# Side-chain changes in an antibody Fv against an ABM domain-containing protein

The target is an ABM domain-containing protein: MIIIHAIFQVDPAKQQSFLEEIQPLIHSSREESGNVSYDLYKDTEKENVYMMVEVWKDEEAVASHNTSEHFTSFVSKAKQYLTAPLDIKAYNGELVK

The starting Fv, with its heavy (HC) and light (LC) chains each numbered sequentially: VH: QVQLQESGPGLVKPSETLSLTCTVSGFSLSSSYLHWVRQAPGKGLEWLGVILFDGFSNYNTPFTSRLTISVDTSKNQFSLKLSSVTAADTAVYYCARSKPFGMDHWGQGTLVTVSS VL: EIVLTQSPDFQSVTPKEKVTITCRASQSVSSRLHWYQQKPDQSPKLLIKHASTLASGIPSRFSGSGSGTDFTLTINSLEAEDAATYYCQQIALYVSTFGQGTKLEIK

A model of the two together, with the target as the first chain:
């Protein structure tokens, strides 16, 4: 399984627009056959910091997601909402429990 | 028809920066992973790095301090810059795309010679 | 870091014979292993993707097998035009590695 942590540092003035824009991405990503989960979390200690926690069946599923219209459309628009570049970490692992 | 073509100077002096551009046609840059690969004379293939349409990139470990890959979606181009070159950087340089992982289309390659 | 080791480095072969080339990964790559053919002064050409899937336009005499760490490229009836260097490649999401190559020459 592939686990993705994508960290968004969002412009305080654009937080609502960011949250509205990301909803279609979340919905469409969950419909991909290779997606196990796709959930957005808010940092409780850092204002305007969010993390997408994604679980994918394999690297091919992630690559398909990264070249999908719903992902590429969002990323093209997302730069206007962010105060720093998107920070992405990818892990390969297995469900233990 | 999918096509990739490398361009840039064939001769670069030691300590200077090697700069190449790959021009693509027949596919959307956002639909593919974009790679640079090189091959020294008589040697095997060496992967240099990958870039996505949004500028996200990753490099082969030995090159992380010298290599920059960039993309210009408005020109259908992605580029390579390799700084502080030596004779060891003499190679044929290829651009390629993967979709998602097989590199199914390659440029014809361009020889870059590092010599004074 | 994943290292791919091909065997043999070089093989002199006779037309119509079966040829087998191996690729061993230092860690499991699942089925993310691809094979390329490169003729002298030409770009590499994708032969096999995902360990066993024949790429578009590739003759059926080529086949691939394996998963995990051990992979095989097979040419079931060698043609003279198959004289080339063959590379295995693993591609992860943002990283790739090539094997050192296997050169086939016609006797």
């Amino acid at each position: 399984m592939i686990i993705i942590h994508a960290i968004f540092q969002v412009d305080p003035a654009k937080q609502q627009s960011f949250l509205e824009e990301i909803q279609p991405l979340i919905h469409s990503s969950r419909e991909e056959s290779g997606n196990v989960s796709y959930d957005l979390y808010k940092d409780t200690e850092k204002e305007n910091v969010y993390m997408m926690v994604e679980v994918w069946k394999d690297e091919e599923a992630v690559a398909s997601h990264n070249t999908s219209e719903h992902f590429t459309s969002f990323v093209s628009k997302a730069k206007q909402y962010l105060t720093a570049p998107l920070d992405i970490k990818a892990y390969n692992g297995e469900l233990v429990k | 028809q999918v096509q990739l073509q490398e361009s840039g100077p064939g001769l670069v002096k030691p300590s200077e920066t090697l700069s190449l551009t790959c021009t693509v046609s027949g596919f959307s840059l956002s639909s593919s992973y974009l790679h640079w690969v090189r091959q020294a004379p008589g040697k095997g293939l060496e992967w240099l790095g990958v870039i996505l349409f949004d500028g996200f990139s990753n490099y082969n470990t030995p090159f992380t301090s010298r290599l920059t890959i960039s993309v210009d979606t408005s020109k259908n181009q992605f580029s390579l810059k390799l700084s502080s070159v030596t004779a060891a950087d003499t190679a044929v340089y290829y651009c390629a795309r993967s979709k998602p992982f097989g590199m199914d289309h390659w440029g014809q390659g361009t020889l870059v010679t590092v010599s004074s | 870091e994943i290292v791919l080791t091909q065997s043999p480095d070089f093989q002199s072969v006779t037309p119509k014979e079966k040829v087998t080339i191996t690729c061993r990964a230092s860690q499991s790559v699942s089925s993310r292993l691809h094979w390329y053919q490169q003729k002298p002064d030409q770009s590499p050409k994708l032969l096999i993707k995902h360990a066993s899937t024949l790429a578009s336009g590739i003759p059926s005499r080529f086949s691939g097998s394996g998963s995990g760490t051990d992979f095989t490229l097979t040419i079931n009836s060698l043609e003279a035009e198959d004289a080339a260097t063959y590379y295995c490649q693993q591609i992860a999401l943002y990283v790739s590695t090539f094997g050192q190559g296997t050169k086939l020459e016609i006797k």

All structures and binding changes here are computed predictions, not laboratory measurements.

## Trial 1

HC Pro100Ala, in CDR-H3, scores below the starting design, which remains the baseline. Alanine removes the ring that restrains the loop's backbone, but neither Fv can be placed reliably on the target, so there are no contacts to explain the drop.

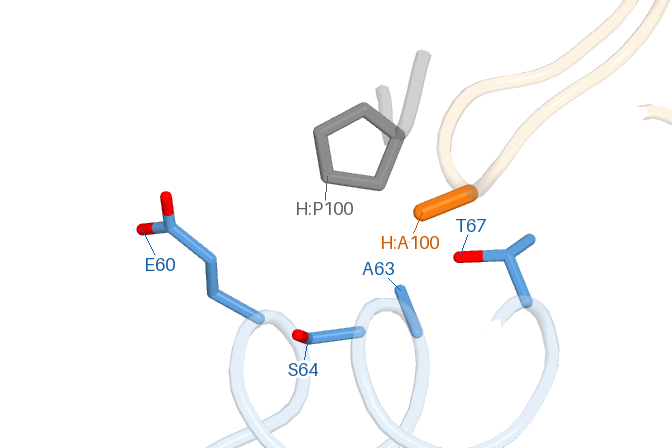
HC Pro100Ala, with the old side chain in gray, the new one in orange, and target Glu60, Ala63, Ser64 and Thr67 in blue. Dashes in these pictures mark polar contacts in a single prediction; some don't hold up in repeat predictions, and the text doesn't count them.

## Trial 2

HC Ser31Thr + HC Phe53Trp + HC Phe101Trp is predicted to be deleterious and is not kept. Each heavy-chain CDR gains a larger side chain of similar chemistry. The Fv still has no dependable orientation, and the loss cannot be assigned to any one change.

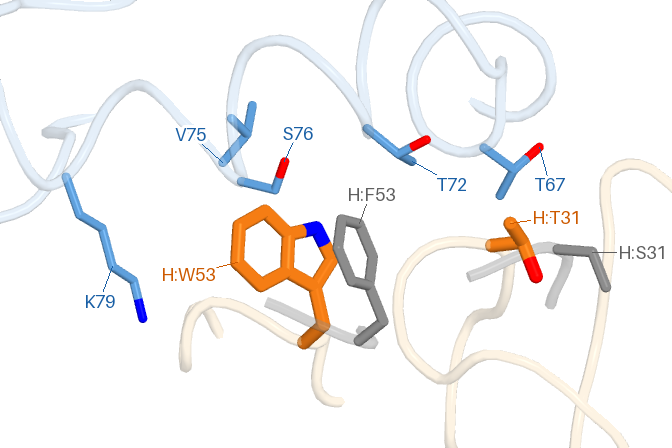
HC Phe53Trp and HC Ser31Thr, with target Thr67, Thr72, Val75, Ser76 and Lys79.

## Trial 3

HC Ser30Ile + HC Gly55Ile + LC Ala92Phe scores far above the starting design and becomes the baseline. A defined complex now appears. HC Ile30 in CDR-H1 rests on target Thr72, HC Ile55 in CDR-H2 lies against target Lys79 and Leu86, and LC Phe92 in CDR-L3 meets target Ile2, Glu59 and Asn92.

Each change replaces a small residue with a substantial hydrophobic one, plausibly anchoring the Fv at separate points across the target's helices and strands. The credit belongs to the set.

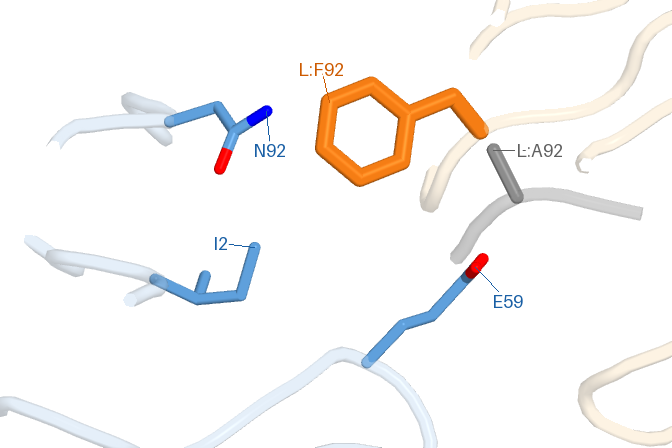
LC Ala92Phe, with target Ile2, Glu59 and Asn92.

## Trial 4

LC Arg32Val, in CDR-L1, is predicted to weaken binding. Both side chains touch target Glu59, and LC Leu93 even gains contact with target Ala90. Valine, however, offers no positive charge to complement the glutamate, which is the likely cost. Arginine stays.

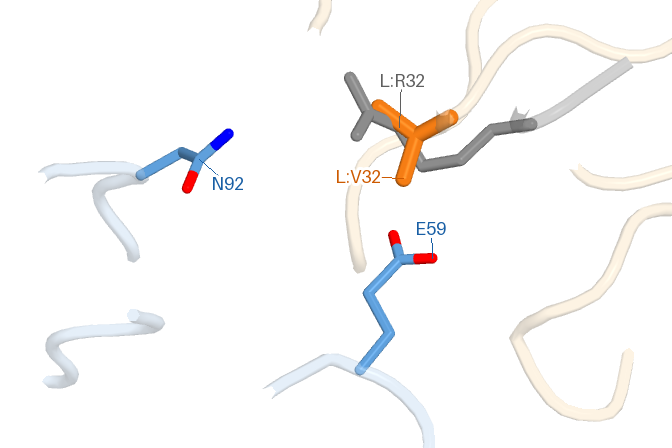
LC Arg32Val, beside target Glu59 and Asn92.

## Trial 5

HC Ser31Lys + HC Pro100Tyr + LC Tyr94Gly scores below the baseline and is dropped. The lysine keeps serine's contact with target Thr67. HC Tyr100 retains target Ala63 and reaches Glu60, which neighboring HC Phe101 loses. In CDR-L3, glycine gives up tyrosine's packing against target Ile88. That loss may matter, though the changes are not separated here.

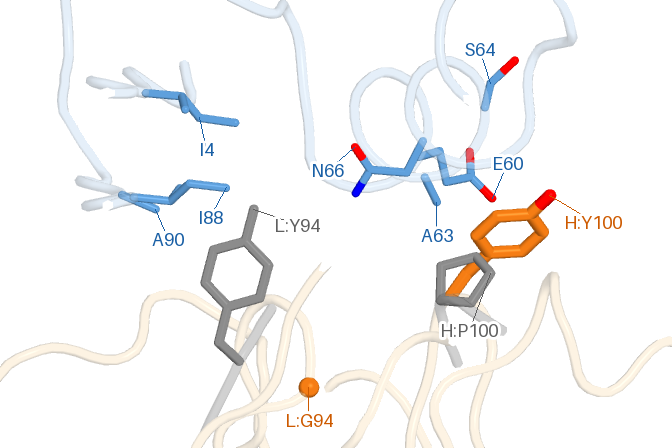
HC Pro100Tyr and LC Tyr94Gly, with target residues including Glu60, Ala63, Ile88 and Ala90.

## Trial 6

HC Phe53Tyr, in CDR-H2, is predicted to be neutral, and phenylalanine is retained. The ring sits on target Val75 either way, while tyrosine also reaches Ser76. The shared aromatic contact with this helix seems sufficient, with little to gain from a hydroxyl.

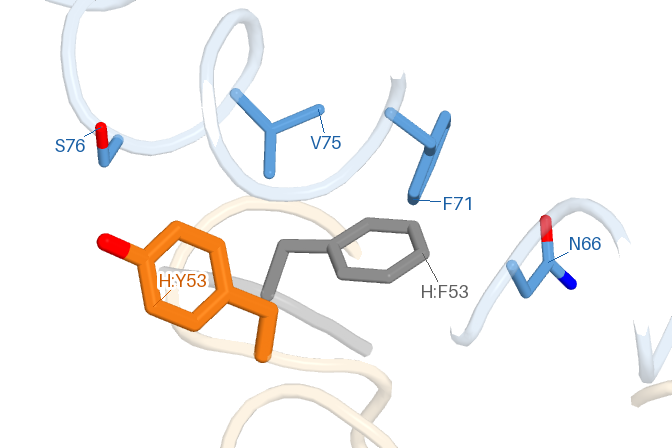
HC Phe53Tyr, with target Asn66, Phe71, Val75 and Ser76.

## Trial 7

LC Ile91Leu, in CDR-L3, is predicted to stabilize the complex and joins the baseline. Isoleucine only grazes target Glu59, and leucine has no persistent target contact, so direct packing does not explain the gain. HC Pro100 does newly reach Glu59, suggesting that moving the side-chain branch lets the adjacent CDR-H3 settle differently.

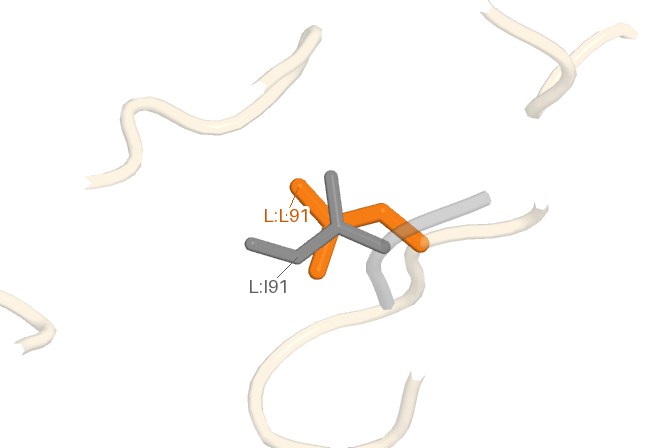
LC Ile91Leu, with no target residue near enough to be shown.

## Trial 8

HC Ile55Val + LC Arg32Ser + LC Phe92Leu is predicted to be severely damaging, leaving the baseline unchanged. The shorter HC Val55 holds target Leu86 but loses Val75. The salt bridge that LC Arg32 makes to target Glu59 in the baseline becomes a serine hydrogen bond, and LC Leu92 keeps Glu59 while releasing target Ile2 and Asn92.

Elsewhere, HC Phe101 replaces HC Pro100 against Glu59, and HC Ser31 leaves target Thr67. The losses of packing and charge pairing probably add up.

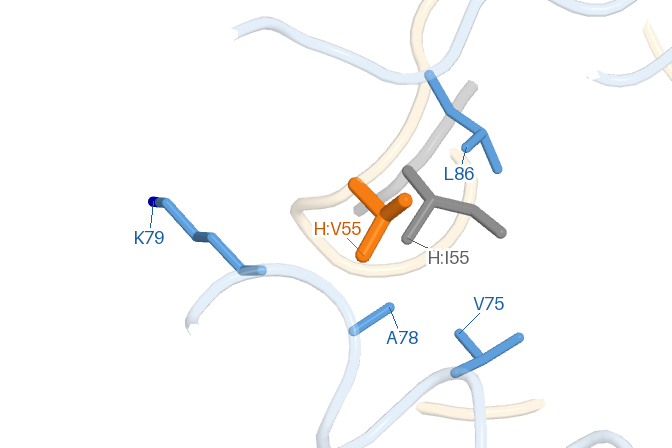
HC Ile55Val, with target Val75, Ala78, Lys79 and Leu86.

## Trial 9

With HC Ile55Phe, the design scores about level with the baseline, so isoleucine stays. Phenylalanine preserves the contacts with target Val75 and Leu86 and adds Ala78. This nonpolar patch apparently has room for a ring without rewarding the extra bulk.

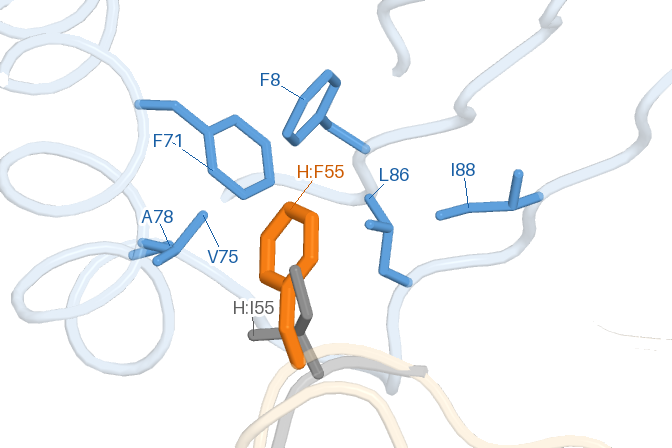
HC Ile55Phe, with target residues including Val75, Ala78 and Leu86.

## Trial 10

HC Ser31Arg + HC Phe101Tyr + LC Leu93Met scores far below the baseline and is discarded. The contacts do not explain this. HC Arg31 keeps target Thr67 and adds a salt bridge to Glu69, while HC Tyr101 stays on target Glu60. LC Met93 presses against target Ile2 and Ala90, where leucine brushes these along with Glu59 and Val62. A new salt bridge is evidently no guarantee of a better design.

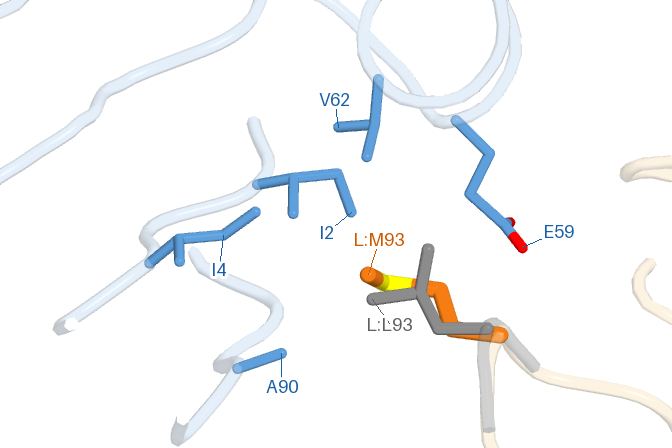
LC Leu93Met, with target Ile2, Ile4, Glu59, Val62 and Ala90.

## Trial 11

HC Phe56Met + LC Phe92Trp + LC Tyr94Glu is predicted to destabilize the complex greatly and is not kept. In the baseline, HC Phe56 covers target Ile88, LC Tyr94 covers Ala90, and LC Phe92 meets Ile2, Glu59 and Asn92. After the changes, the Fv has no reliable placement.

Removing two rings, enlarging another and putting a carboxylate beside nonpolar strand residues could each contribute. Together, these aromatics appear important for seating the Fv.

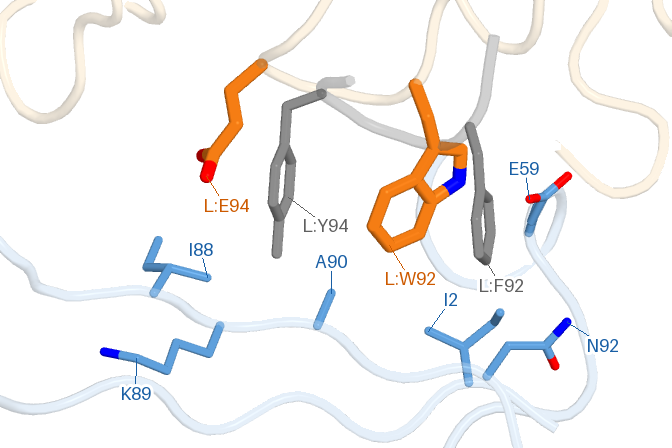
LC Phe92Trp and LC Tyr94Glu, with target Ile2, Glu59, Ile88, Lys89, Ala90 and Asn92.

## Trial 12

HC Tyr33His, in CDR-H1, is predicted to be tolerated without benefit, and tyrosine remains. A glancing contact with target Asn66 becomes a hydrogen bond. Polar groups must give up water to pair with each other, which may explain why little changes overall.

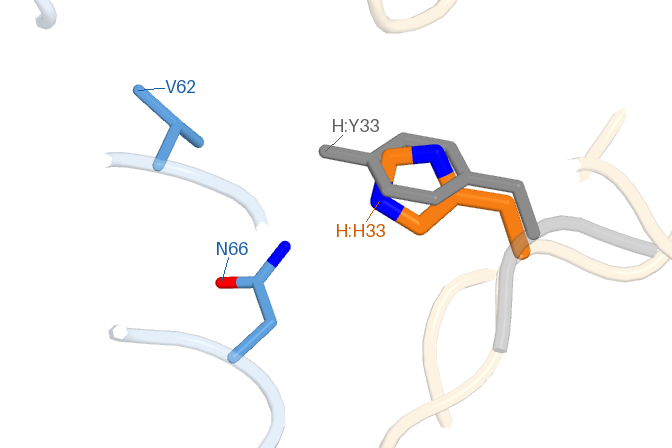
HC Tyr33His, beside target Val62 and Asn66.

## Trial 13

LC Arg32Tyr is predicted to weaken binding, so the baseline stands. Tyrosine lies against target Glu59 and Asn92 and hydrogen-bonds to the latter, but the Glu59 salt bridge is gone. LC Phe92 trades Glu59 for target Ala90, while LC Leu93 gains packing and a backbone hydrogen bond with Glu59. As with valine, new contacts seem unable to replace the positive charge.

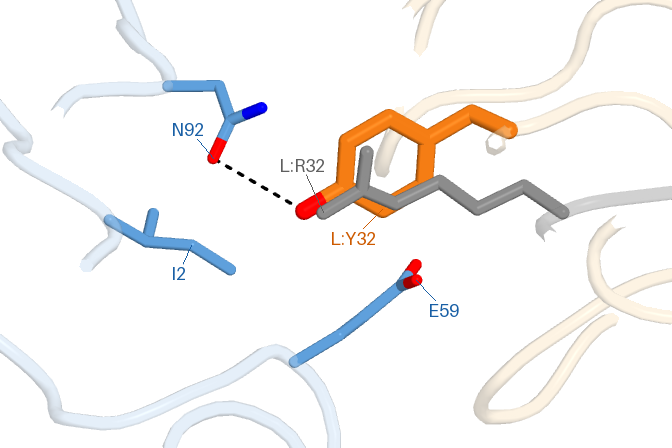
LC Arg32Tyr, with target Ile2, Glu59 and Asn92.

## Trial 14

LC Leu93Ala is predicted to be strongly deleterious and is dropped. Leucine makes only light contact with target Ile2, Glu59, Val62 and Ala90, and alanine retains just a faint touch on Ala90. The penalty is larger than such contacts would suggest. Leucine probably fills a mostly nonpolar space between helix and strands that a methyl group leaves open.

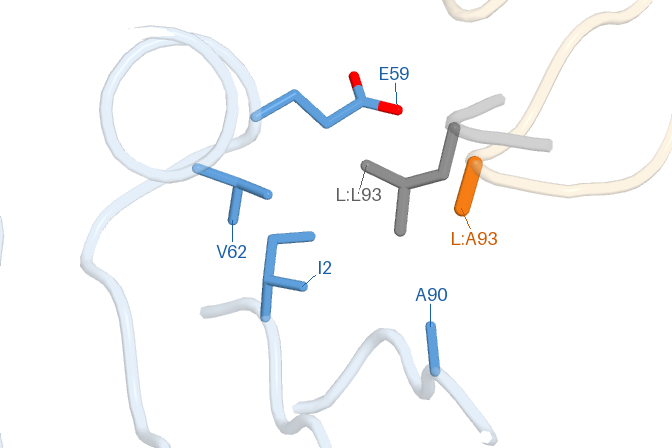
LC Leu93Ala, with target Ile2, Glu59, Val62 and Ala90.

## Trial 15

HC Pro100Ala scores far above the baseline and is carried forward. Alanine keeps proline's contacts with target Glu59 and Glu60 but loses Ala63. Around it, HC Phe101 gains Glu59, HC Ser31 hydrogen-bonds to the backbone of target Asn66, and LC Phe92 shifts from Glu59 to target Ala90.

A smaller, less constrained residue may let the whole interface seat better. The same change scores below the starting design in trial 1, so its value seems to depend on the anchoring acquired since.

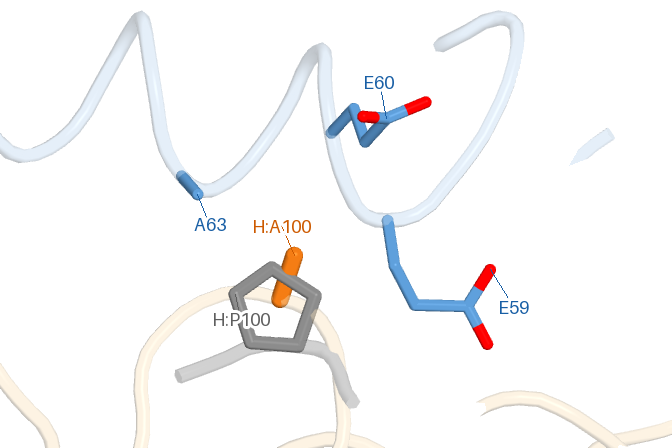
HC Pro100Ala, with target Glu59, Glu60 and Ala63.

## Trial 16

HC Phe101Asp is predicted to destabilize the complex, and phenylalanine stays. The ring lies across target Glu59 and Glu60, whereas aspartate makes no lasting contact and is probably repelled by them. HC Ala100 also loses its packing against Glu60, LC Arg32 against Glu59, and LC Leu93 against target Ile2.

A new salt bridge from HC Asp54 to target Lys79 does not make up the difference, nor do contacts from HC Phe53 to target Ser76 and LC Phe92 to Glu59.

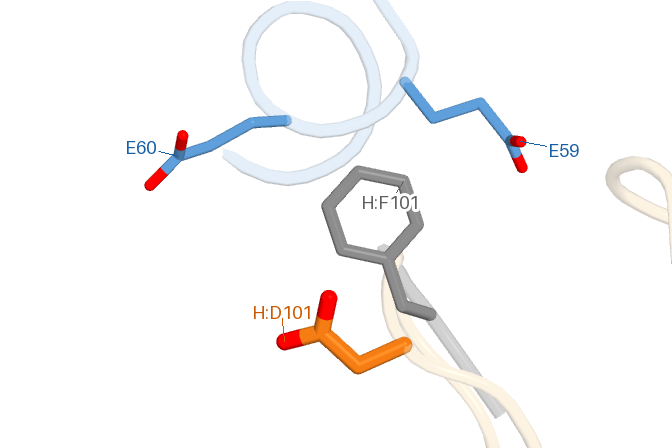
HC Phe101Asp, beside target Glu59 and Glu60.

## Trial 17

LC Phe92Leu on its own scores below the baseline and is not adopted. Phenylalanine spans target Ile2, Ala90, Tyr91 and Asn92 on the strands. Leucine touches only target Glu59, and neighboring LC Leu93 loses Ile2. A broad, flat ring appears to cover this surface better than a branched aliphatic chain.

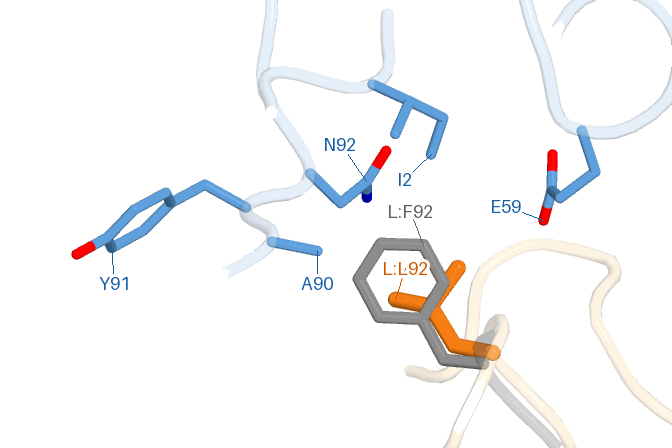
LC Phe92Leu, with target Ile2, Glu59, Ala90, Tyr91 and Asn92.

## Trial 18

HC Ile55Thr is predicted to be neutral, so isoleucine is retained. Isoleucine contacts target Val75 and Leu86 and shares a main-chain hydrogen bond with Leu86. Threonine loses Val75 but still touches Leu86 and hydrogen-bonds to its backbone.

Nearby, HC Phe53 gains target Asn66 and Ile88, and HC Asp54 forms a backbone hydrogen bond with target Lys79, while LC Leu93 loses target Val62. These shifts may roughly cancel.

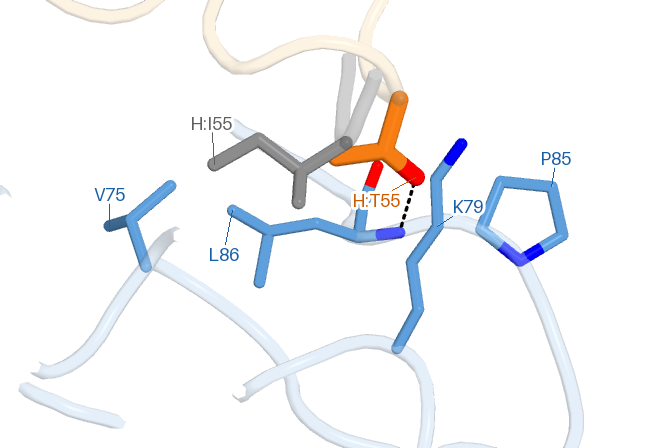
HC Ile55Thr, with target Val75, Lys79, Pro85 and Leu86.

## The final design and what the target favors

The best design comes from trial 15 and carries HC Ser30Ile + HC Gly55Ile + HC Pro100Ala + LC Ile91Leu + LC Ala92Phe. It scores far above the start and has a confidently predicted interface.

Its sequence: VH: QVQLQESGPGLVKPSETLSLTCTVSGFSLISSYLHWVRQAPGKGLEWLGVILFDIFSNYNTPFTSRLTISVDTSKNQFSLKLSSVTAADTAVYYCARSKAFGMDHWGQGTLVTVSS VL: EIVLTQSPDFQSVTPKEKVTITCRASQSVSSRLHWYQQKPDQSPKLLIKHASTLASGIPSRFSGSGSGTDFTLTINSLEAEDAATYYCQQLFLYVSTFGQGTKLEIK

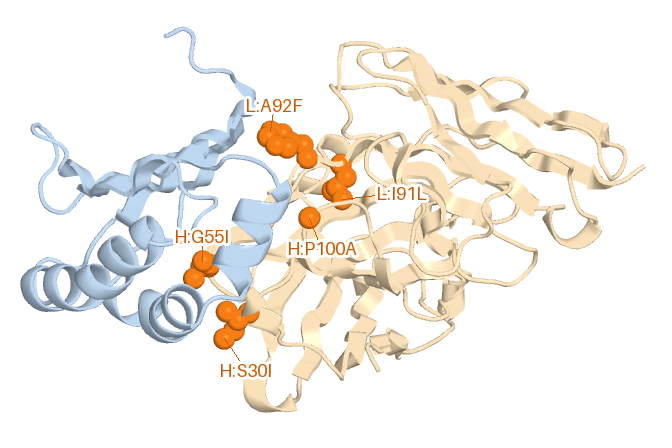
The final complex, with the target in pale blue, the Fv in pale orange, and side chains that differ from the start as orange spheres.

On the target's strands, the predictions favor large hydrophobic side chains. Single changes support LC Phe92 over target Ile2 and Ala90 to Asn92, and LC Leu93 between target Ile2 and the helical Val62. HC Phe56 and LC Tyr94 cover target Ile88, with the tyrosine also hydrogen-bonding to the strand backbone, though both are tested only in combinations.

At target Glu59 and Glu60, the favored arrangement is a positive arginine at LC 32, a phenylalanine at HC 101 and, once the Fv is anchored, a small alanine at HC 100. Leucine at LC 91 appears to help indirectly.

Around target Thr72, Val75 and Leu86, HC Ile30, Phe53 and Ile55 supply nonpolar packing. This region is more forgiving, accepting tyrosine at HC 53 and phenylalanine or threonine at HC 55.

The predictions disfavor an acid facing the glutamates, loss of the charge at LC 32, and smaller side chains at LC 92 or 93. An added contact or hydrogen bond is not by itself a reason to expect tighter binding.